Editing a minibinder against a Lactobacillus dithiol-disulfide isomerase

The target was dithiol-disulfide isomerase from Lactobacillus.

Target sequence: MFEIFLFINPIGIYCYEIEKRIQKAIKDLDLDVCYHFVPVATVGTVQEDLIRRRRNSQQLCDLSYFTLATNHALEDYHAIKLAYGNKRARKFLFALQQYLNEDGTTFSCQLVEKIYQEIGLNKATIQEFKSSEYIRDSIDQDQKLANQWQIKKTPTIIIFNEEKESDSGILLEGLVSQNDLYKLLTPDNEHDDEYSNNLVTANHLRLV

Starting binder sequence: MPPFDRFFEAAFSIDDEEELEELHEEFEEELREAYEESEDSEDDSEFGFSDEENYTFLMNWAQEVLDFAKNQIRRRQ

Structure prediction before any mutation:
Amino acid sequence: MFEIFLFINPIGIYCYEIEKRIQKAIKDLDLDVCYHFVPVATVGTVQEDLIRRRRNSQQLCDLSYFTLATNHALEDYHAIKLAYGNKRARKFLFALQQYLNEDGTTFSCQLVEKIYQEIGLNKATIQEFKSSEYIRDSIDQDQKLANQWQIKKTPTIIIFNEEKESDSGILLEGLVSQNDLYKLLTPDNEHDDEYSNNLVTANHLRLV
Amino acid sequence: MPPFDRFFEAAFSIDDEEELEELHEEFEEELREAYEESEDSEDDSEFGFSDEENYTFLMNWAQEVLDFAKNQIRRRQ
């Protein structure tokens, strides 16, 4: 059994693509995984997102749009998580990303409300949780986890193979190829640090 | 360039904490003035969200940018 932590920004560069690649790998390899989905935004991860967009000739035209949309997406995600649980919250965020990345739709409360209807969420219920003190605690828990693991970029994937006697995990930053995901998530594949370093940009973390 | 974009990018170019604090104060004033103008209008919610929520978030976020940039300065010394 694998344990996967995925740190993403809802609007972040490569985040939608990595989520699709992980879902495909889980399906194609018929994996039993413990999947921890951790949407976050910090000043550091936003700065790195901006740097990478500039290197790809994709400039943020409006950073206030990026930060406000990210914040609202996080609030919606956590309100849905509190009211309906993790699966419905992930479904919401993935649907949002699909509209933003494939349809060219701009982030708005109208889009959010459209998605509520599509996946069977009650707007009044969600608004109640968004106005509560619980929303900040929920967001802060994800933020603390990202800080504890010193997450510098989104997306970041951390993979543990629980069937191995090693307590170390593999941390991968950025856009990880589909082939690398297949290799890292193969149950009989050795977590060979040398092999992993040849295929991905690695920042190895040992869990204590 | 929009005011927040100017603040965010300039904050990481400054090597002096005092100058950085001055930049932050200037941005806070710009944000407050923009918010006060929006209070005179009933329908200026960005993306259909509350102007007050957006203002509060940007004020808090600007403080986080200041703190992060100060840490970057201290690490270079």

All structures and outcomes here are computed predictions, untested by experiment.

1. E9T replaced a first-helix glutamate that formed a salt bridge with target R54. Carrying this edit, the binder was predicted to bind about as well as the starting design, which was kept. T9 made no steady target contact, suggesting that the salt bridge contributed little.

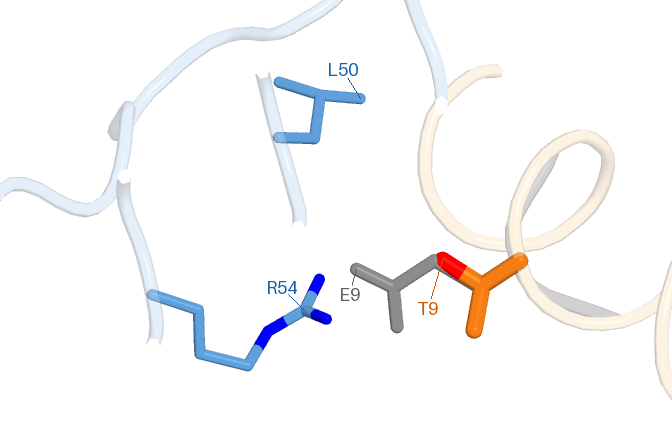
E9T beside target L50 and R54, with the old side chain gray, the new one orange and target residues blue. Dashes in these pictures mark polar contacts in a single prediction; the text goes by what most predictions agree on, which may be fewer bonds.

2. F12V+V65P+Q72L changed three binder residues: F12 lay against target Q47, V65 against target V43, and Q72 only grazed target Q47. Per the model, the edits greatly impaired recognition and were dropped. The variant could not be placed reliably on the target. Proline may have disrupted the third helix, though its effect was not isolated.

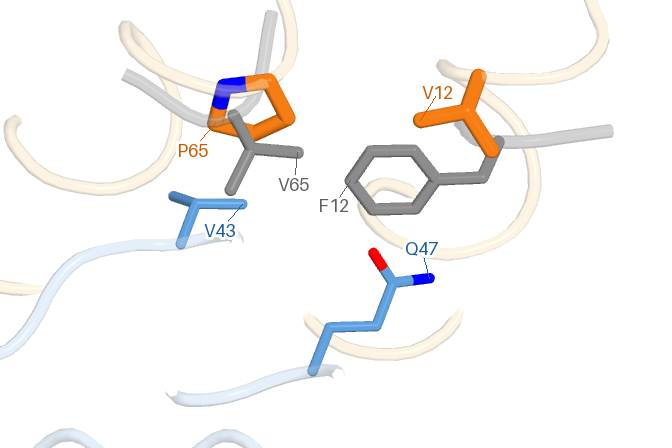
V65P and F12V with target V43 and Q47.

3. F4Y+F49Y+E64M altered F4, which touched target L63 and S64; loop residue F49, which touched target H72, F107, S108 and C109; and E64, which brushed target V43. The edits boosted predicted affinity, making this the best design so far. Y4 added packing and a hydrogen bond with target T67, Y49 kept its neighbors except target S108, and M64 remained peripheral. The new hydrogen bond may have helped, but the gain belongs to the three edits together.

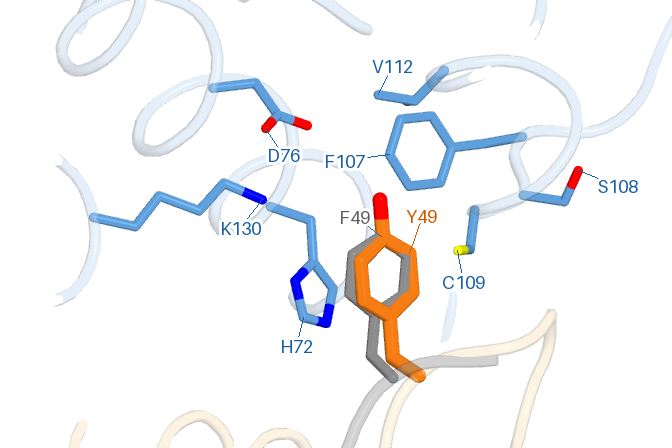
F49Y among target residues including H72, F107 and C109.

4. N54D put a charge on a third-helix residue that rested on target L68 and hydrogen-bonded to target H72. The variant was predicted to bind more weakly than the best design so far and was dropped. D54 kept both contacts, but binder E53 lost target H72. Another negative charge may be unwelcome here, where binder E53 already lay near target E75.

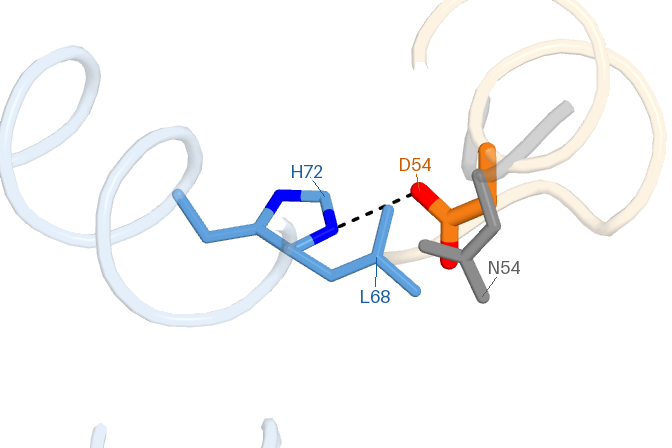
N54D with target L68 and H72.

5. D5S+E9F+Y49E replaced D5, hydrogen-bonded to the backbone of target L63 and S64; E9, paired with target R54; and Y49, set against target H72, F107 and C109. Modelled recognition fell sharply, and the variant was discarded. No dependable binding arrangement emerged. A carboxylate may suit the partly nonpolar patch around target F107 poorly, although the other edits could also be responsible.

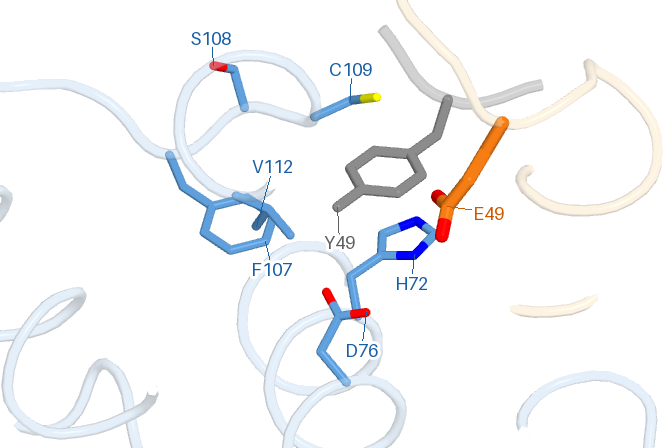
Y49E laid onto the earlier design's pose, with target H72, F107 and C109.

6. E9S+L58F+F68Q changed the partner of target R54, a leucine touching target S64, T67 and L68, and a phenylalanine covering target V43 and G44. The edits severely compromised predicted affinity and were dropped. The binder's placement was uncertain. Since the salt bridge had been dispensable in variant 1, crowding by F58 or lost nonpolar packing at binder position 68 seemed likelier causes.

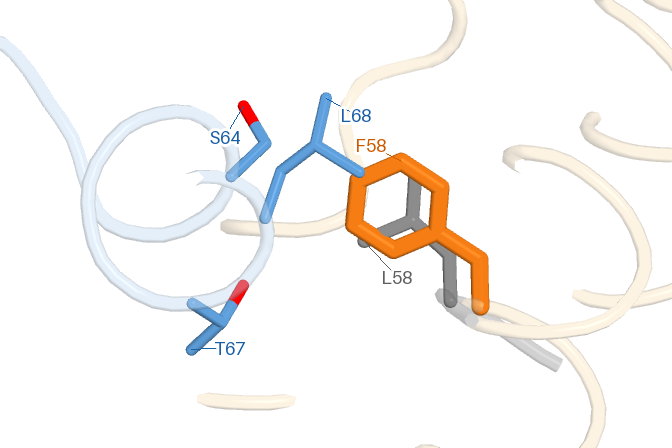
L58F with target S64, T67 and L68.

7. Y4F+F47I+Y49H removed the hydroxyl bonded to target T67 and changed two loop rings: F47 on target Y65 and L68, and Y49 on target H72, F107 and C109. With these edits, the binder was computed to be weaker than the best design so far, which stayed. F4 lost the hydrogen bond, I47 traded target Y65 for H72 and F107, and H49 touched only target H72. Either the missing bond or the altered loop packing could explain the decline.

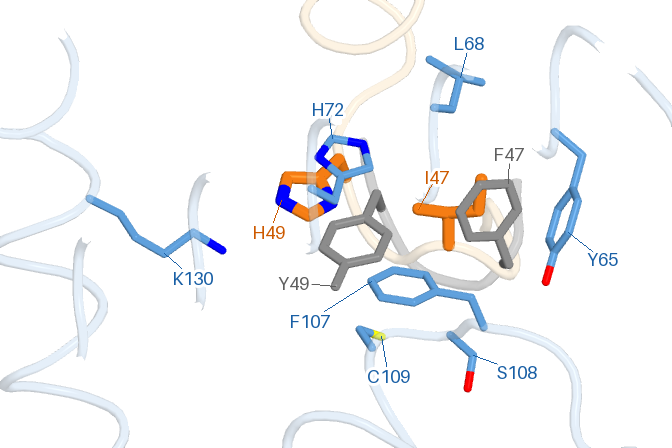
F47I and Y49H with target Y65, L68, H72, F107 and C109.

8. F12Y added a hydroxyl to a ring lying against target V43 and Q47. Per the model, this greatly impaired recognition, and F12 stayed. Y12 kept only target Q47, while binder F8 lost target V46 and binder W61 lost its hydrogen bond to target N71. The hydroxyl may have been hard to accommodate near a nonpolar surface, shifting the surrounding interface.

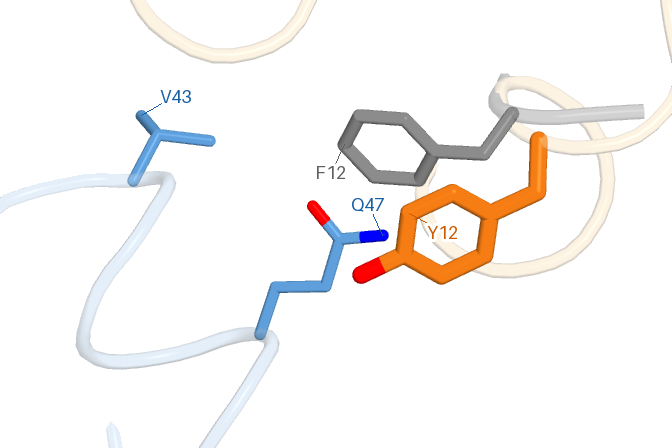
F12Y with target V43 and Q47.

9. D5M+Y49S+W61L replaced the aspartate bonded to the target backbone, the tyrosine against target F107, and a tryptophan spanning target A41, T42, V43, V46, T67 and N71. The edits cut predicted affinity heavily and were discarded. The model found no trustworthy placement. Losing two large aromatic surfaces and a hydrogen-bonding side chain together probably removed too much support.

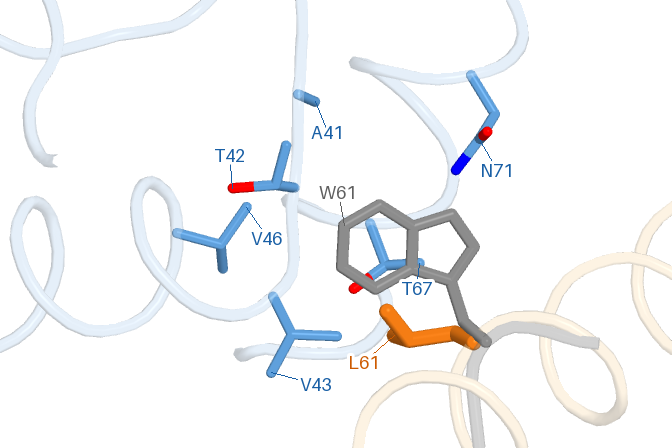
W61L laid onto the earlier design's pose, with target V43, V46, T67 and N71.

10. Y4L replaced the ring that contacted target L63, S64 and T67. Carrying it, the binder was predicted to be far weaker than the best design so far, so Y4 stayed. L4 reached only target L63, and binder D5 lost its bond to the backbone of target S64. Hydrophobicity alone seemed insufficient here without tyrosine's reach and hydroxyl.

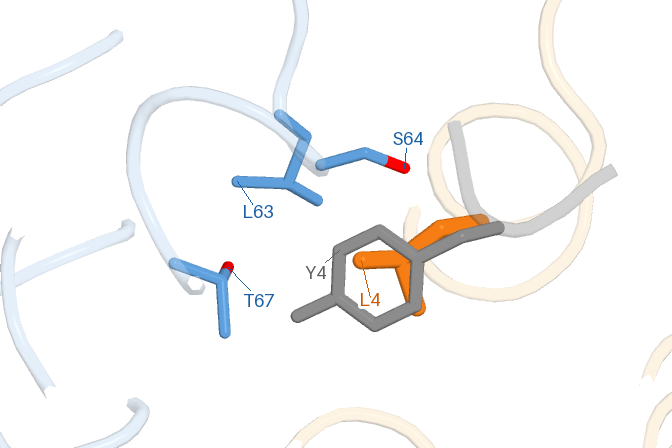
Y4L with target L63, S64 and T67.

11. D5Q+F47L+Y49T changed an aspartate near acidic target D62, along with the loop rings touching target Y65, L68, H72, F107 and C109. Modelled recognition was much poorer, and the variant was dropped. Q5 hydrogen-bonded to target D62, but L47 lacked F47's backbone bond to target C109, T49 touched only target H72, and Y4 lost target T67. These losses probably outweighed any relief of charge repulsion.

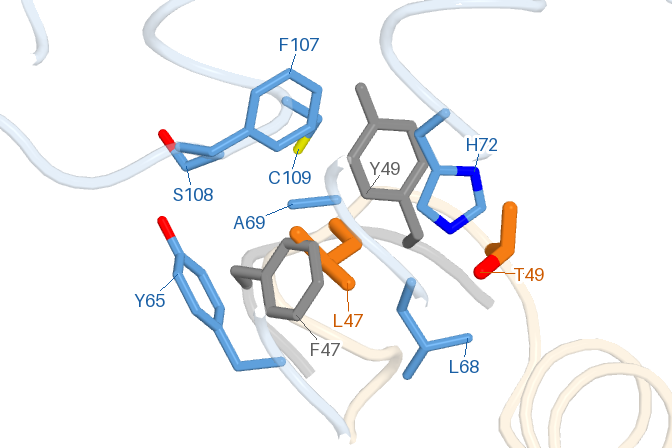
F47L and Y49T with target Y65, L68, H72, F107 and C109.

12. D5E lengthened the side chain that hydrogen-bonded to the backbone of target L63 and S64. The edit severely compromised predicted affinity and was not kept. E5 remained near target D62 and lost the bond to target S64, while binder F8, E9 and L58 each lost some packing. Aspartate's shorter reach probably fitted this stretch of backbone better.

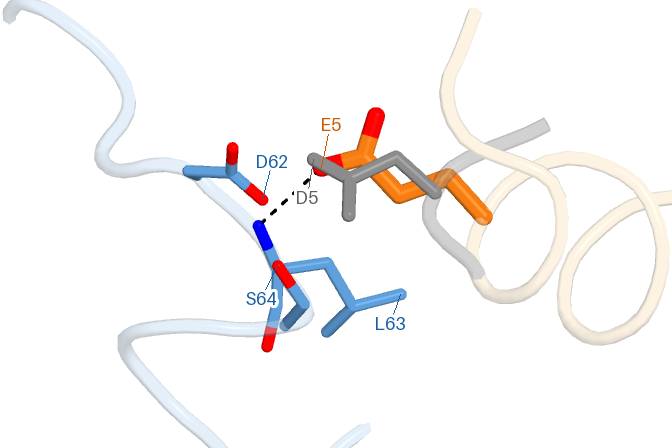
D5E with target D62, L63 and S64.

13. F12W enlarged the ring against target V43 and Q47. The variant was expected to bind much like the best design so far, which was retained. W12 kept both contacts, suggesting that the trouble with F12Y came from its hydroxyl rather than its size.

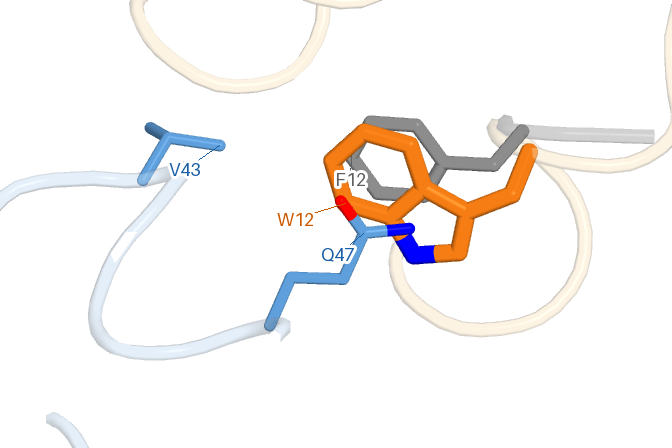
F12W with target V43 and Q47.

14. F12M+F47L+F57Y changed F12 on target V43 and Q47, F47 on target Y65 and L68, and F57 on target L68, N71, H72 and E75. Per the model, recognition was about unchanged, and the variant was not adopted. M12 lost target V43, L47 added target F107, and Y57 hydrogen-bonded to target E75. Gains and losses may have cancelled, or each may have been small.

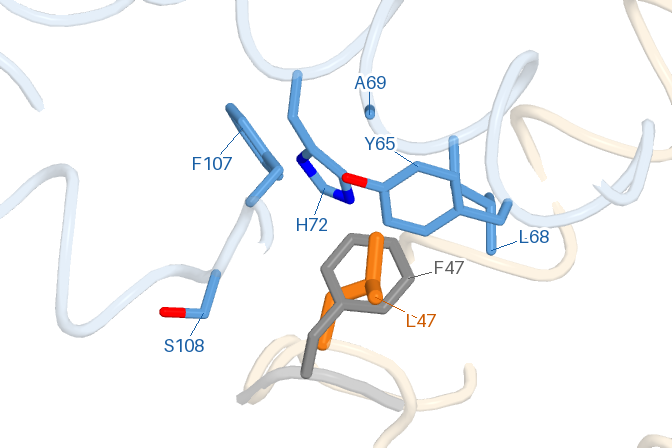
F47L with target Y65, L68, H72 and F107.

15. F47L alone replaced the loop ring that lay on target Y65 and L68. The edit raised predicted affinity, making this the best design so far. L47 kept that packing and the backbone hydrogen bond to target C109, while binder E46 gained contact with target L68. Leucine may have let the loop settle better, though such similar contacts explain little.

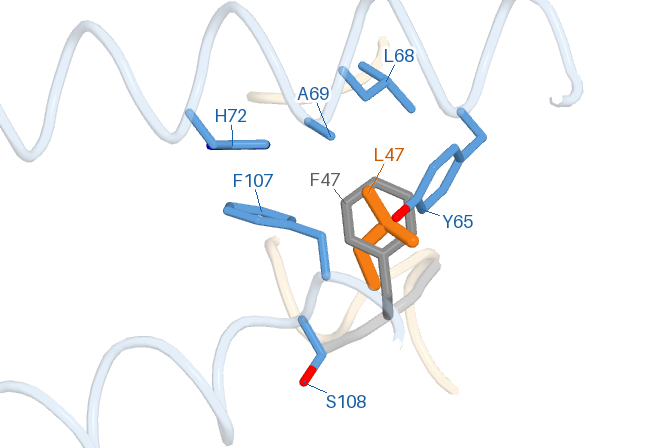
F47L with target Y65, L68, A69 and H72.

16. Y49F+F57M+V65I changed Y49 on target H72, F107 and C109; F57 on target L68, N71, H72 and E75; and V65 on target V43. With these edits, predicted binding roughly matched the best design so far, which stayed. Each new residue kept the old contacts, suggesting that these sites accept similar nonpolar side chains and that the Y49 hydroxyl was not essential.

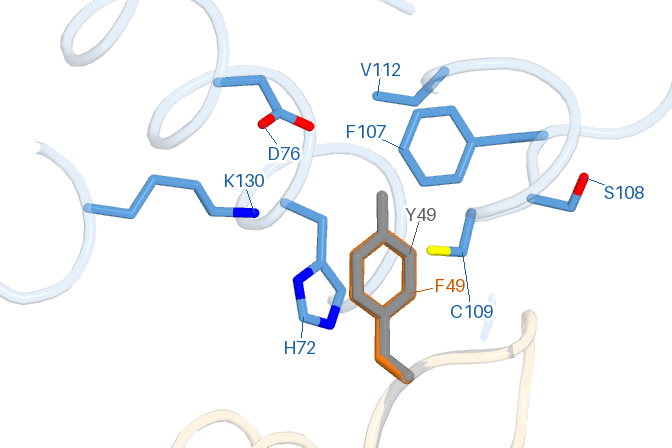
Y49F among target residues including H72, F107 and C109.

17. F8Y+E53R+F57I altered F8 on target V46, L50 and L63; E53 on target H72 and near E75; and F57 on target L68, N71, H72 and E75. Modelled recognition stayed about the same, and the edits were not kept. R53 formed a salt bridge with target E75 but approached positively charged target R136. Y8 lost target V46 and I57 lost target E75, so any benefit from the bridge may have been offset.

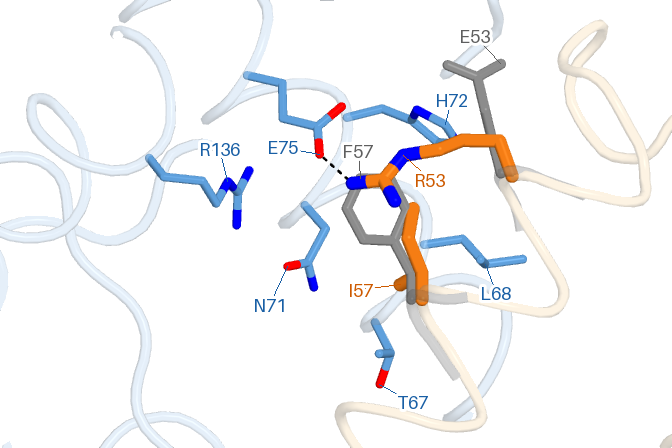
F57I and E53R with target L68, H72, E75 and R136.

18. P2D replaced a proline near the binder's N terminus that had no steady target contact. The edit compromised predicted affinity and was dropped. D2 hydrogen-bonded to target S64 but sat against acidic target D62, while binder Y4 and D5 lost their hydrogen bonds to target T67 and S64, respectively. The new contact probably brought repulsion and displaced more useful bonds.

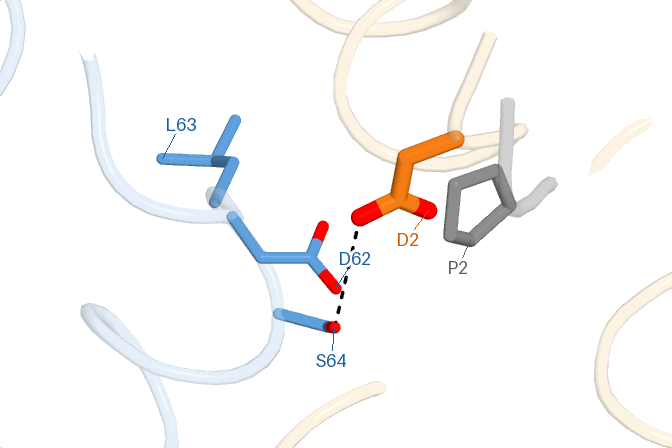
P2D with target D62, L63 and S64.

The best design overall was variant 15, carrying F4Y+F47L+F49Y+E64M. It was predicted to bind far better than the starting design, with a confidently modelled interface.

Final binder sequence: MPPYDRFFEAAFSIDDEEELEELHEEFEEELREAYEESEDSEDDSELGYSDEENYTFLMNWAQMVLDFAKNQIRRRQ

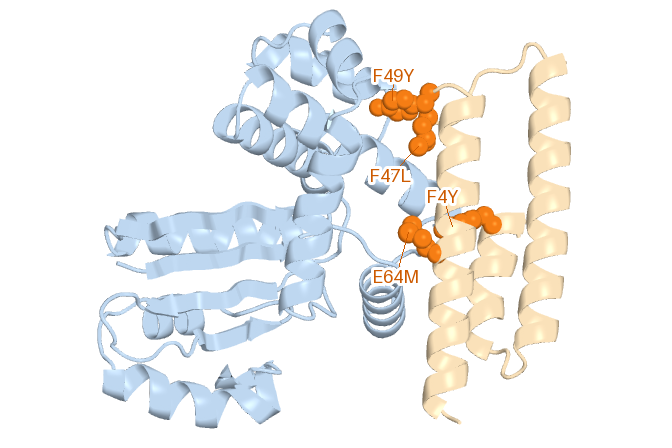
The whole final complex, with the target pale blue, the binder pale orange and side chains that differ from the start as orange spheres.

For this target, the predictions favor broad nonpolar packing held by well-placed hydrogen bonds. On the binder's first helix, they favor Y4 reaching target T67, the short D5 meeting the backbone of target L63 and S64, and phenylalanine or tryptophan at position 12. In the loop, they favor L47 against target Y65 and L68, and tyrosine or phenylalanine at 49 against target H72, F107 and C109. On the third helix, they favor neutral N54 over aspartate. Binder F8, L58, W61, V65 and F68 supply further modelled packing, though none was edited alone, while positions 9, 53 and 57 appear more tolerant.

The predictions disfavor leucine at binder position 4, glutamate at 5, tyrosine at 12 and aspartate at 2 or 54. Less certainly, because other edits accompanied them, they also disfavor proline in the third helix, a bulkier residue at 58, and loss of the aromatic ring at 49, 61 or 68.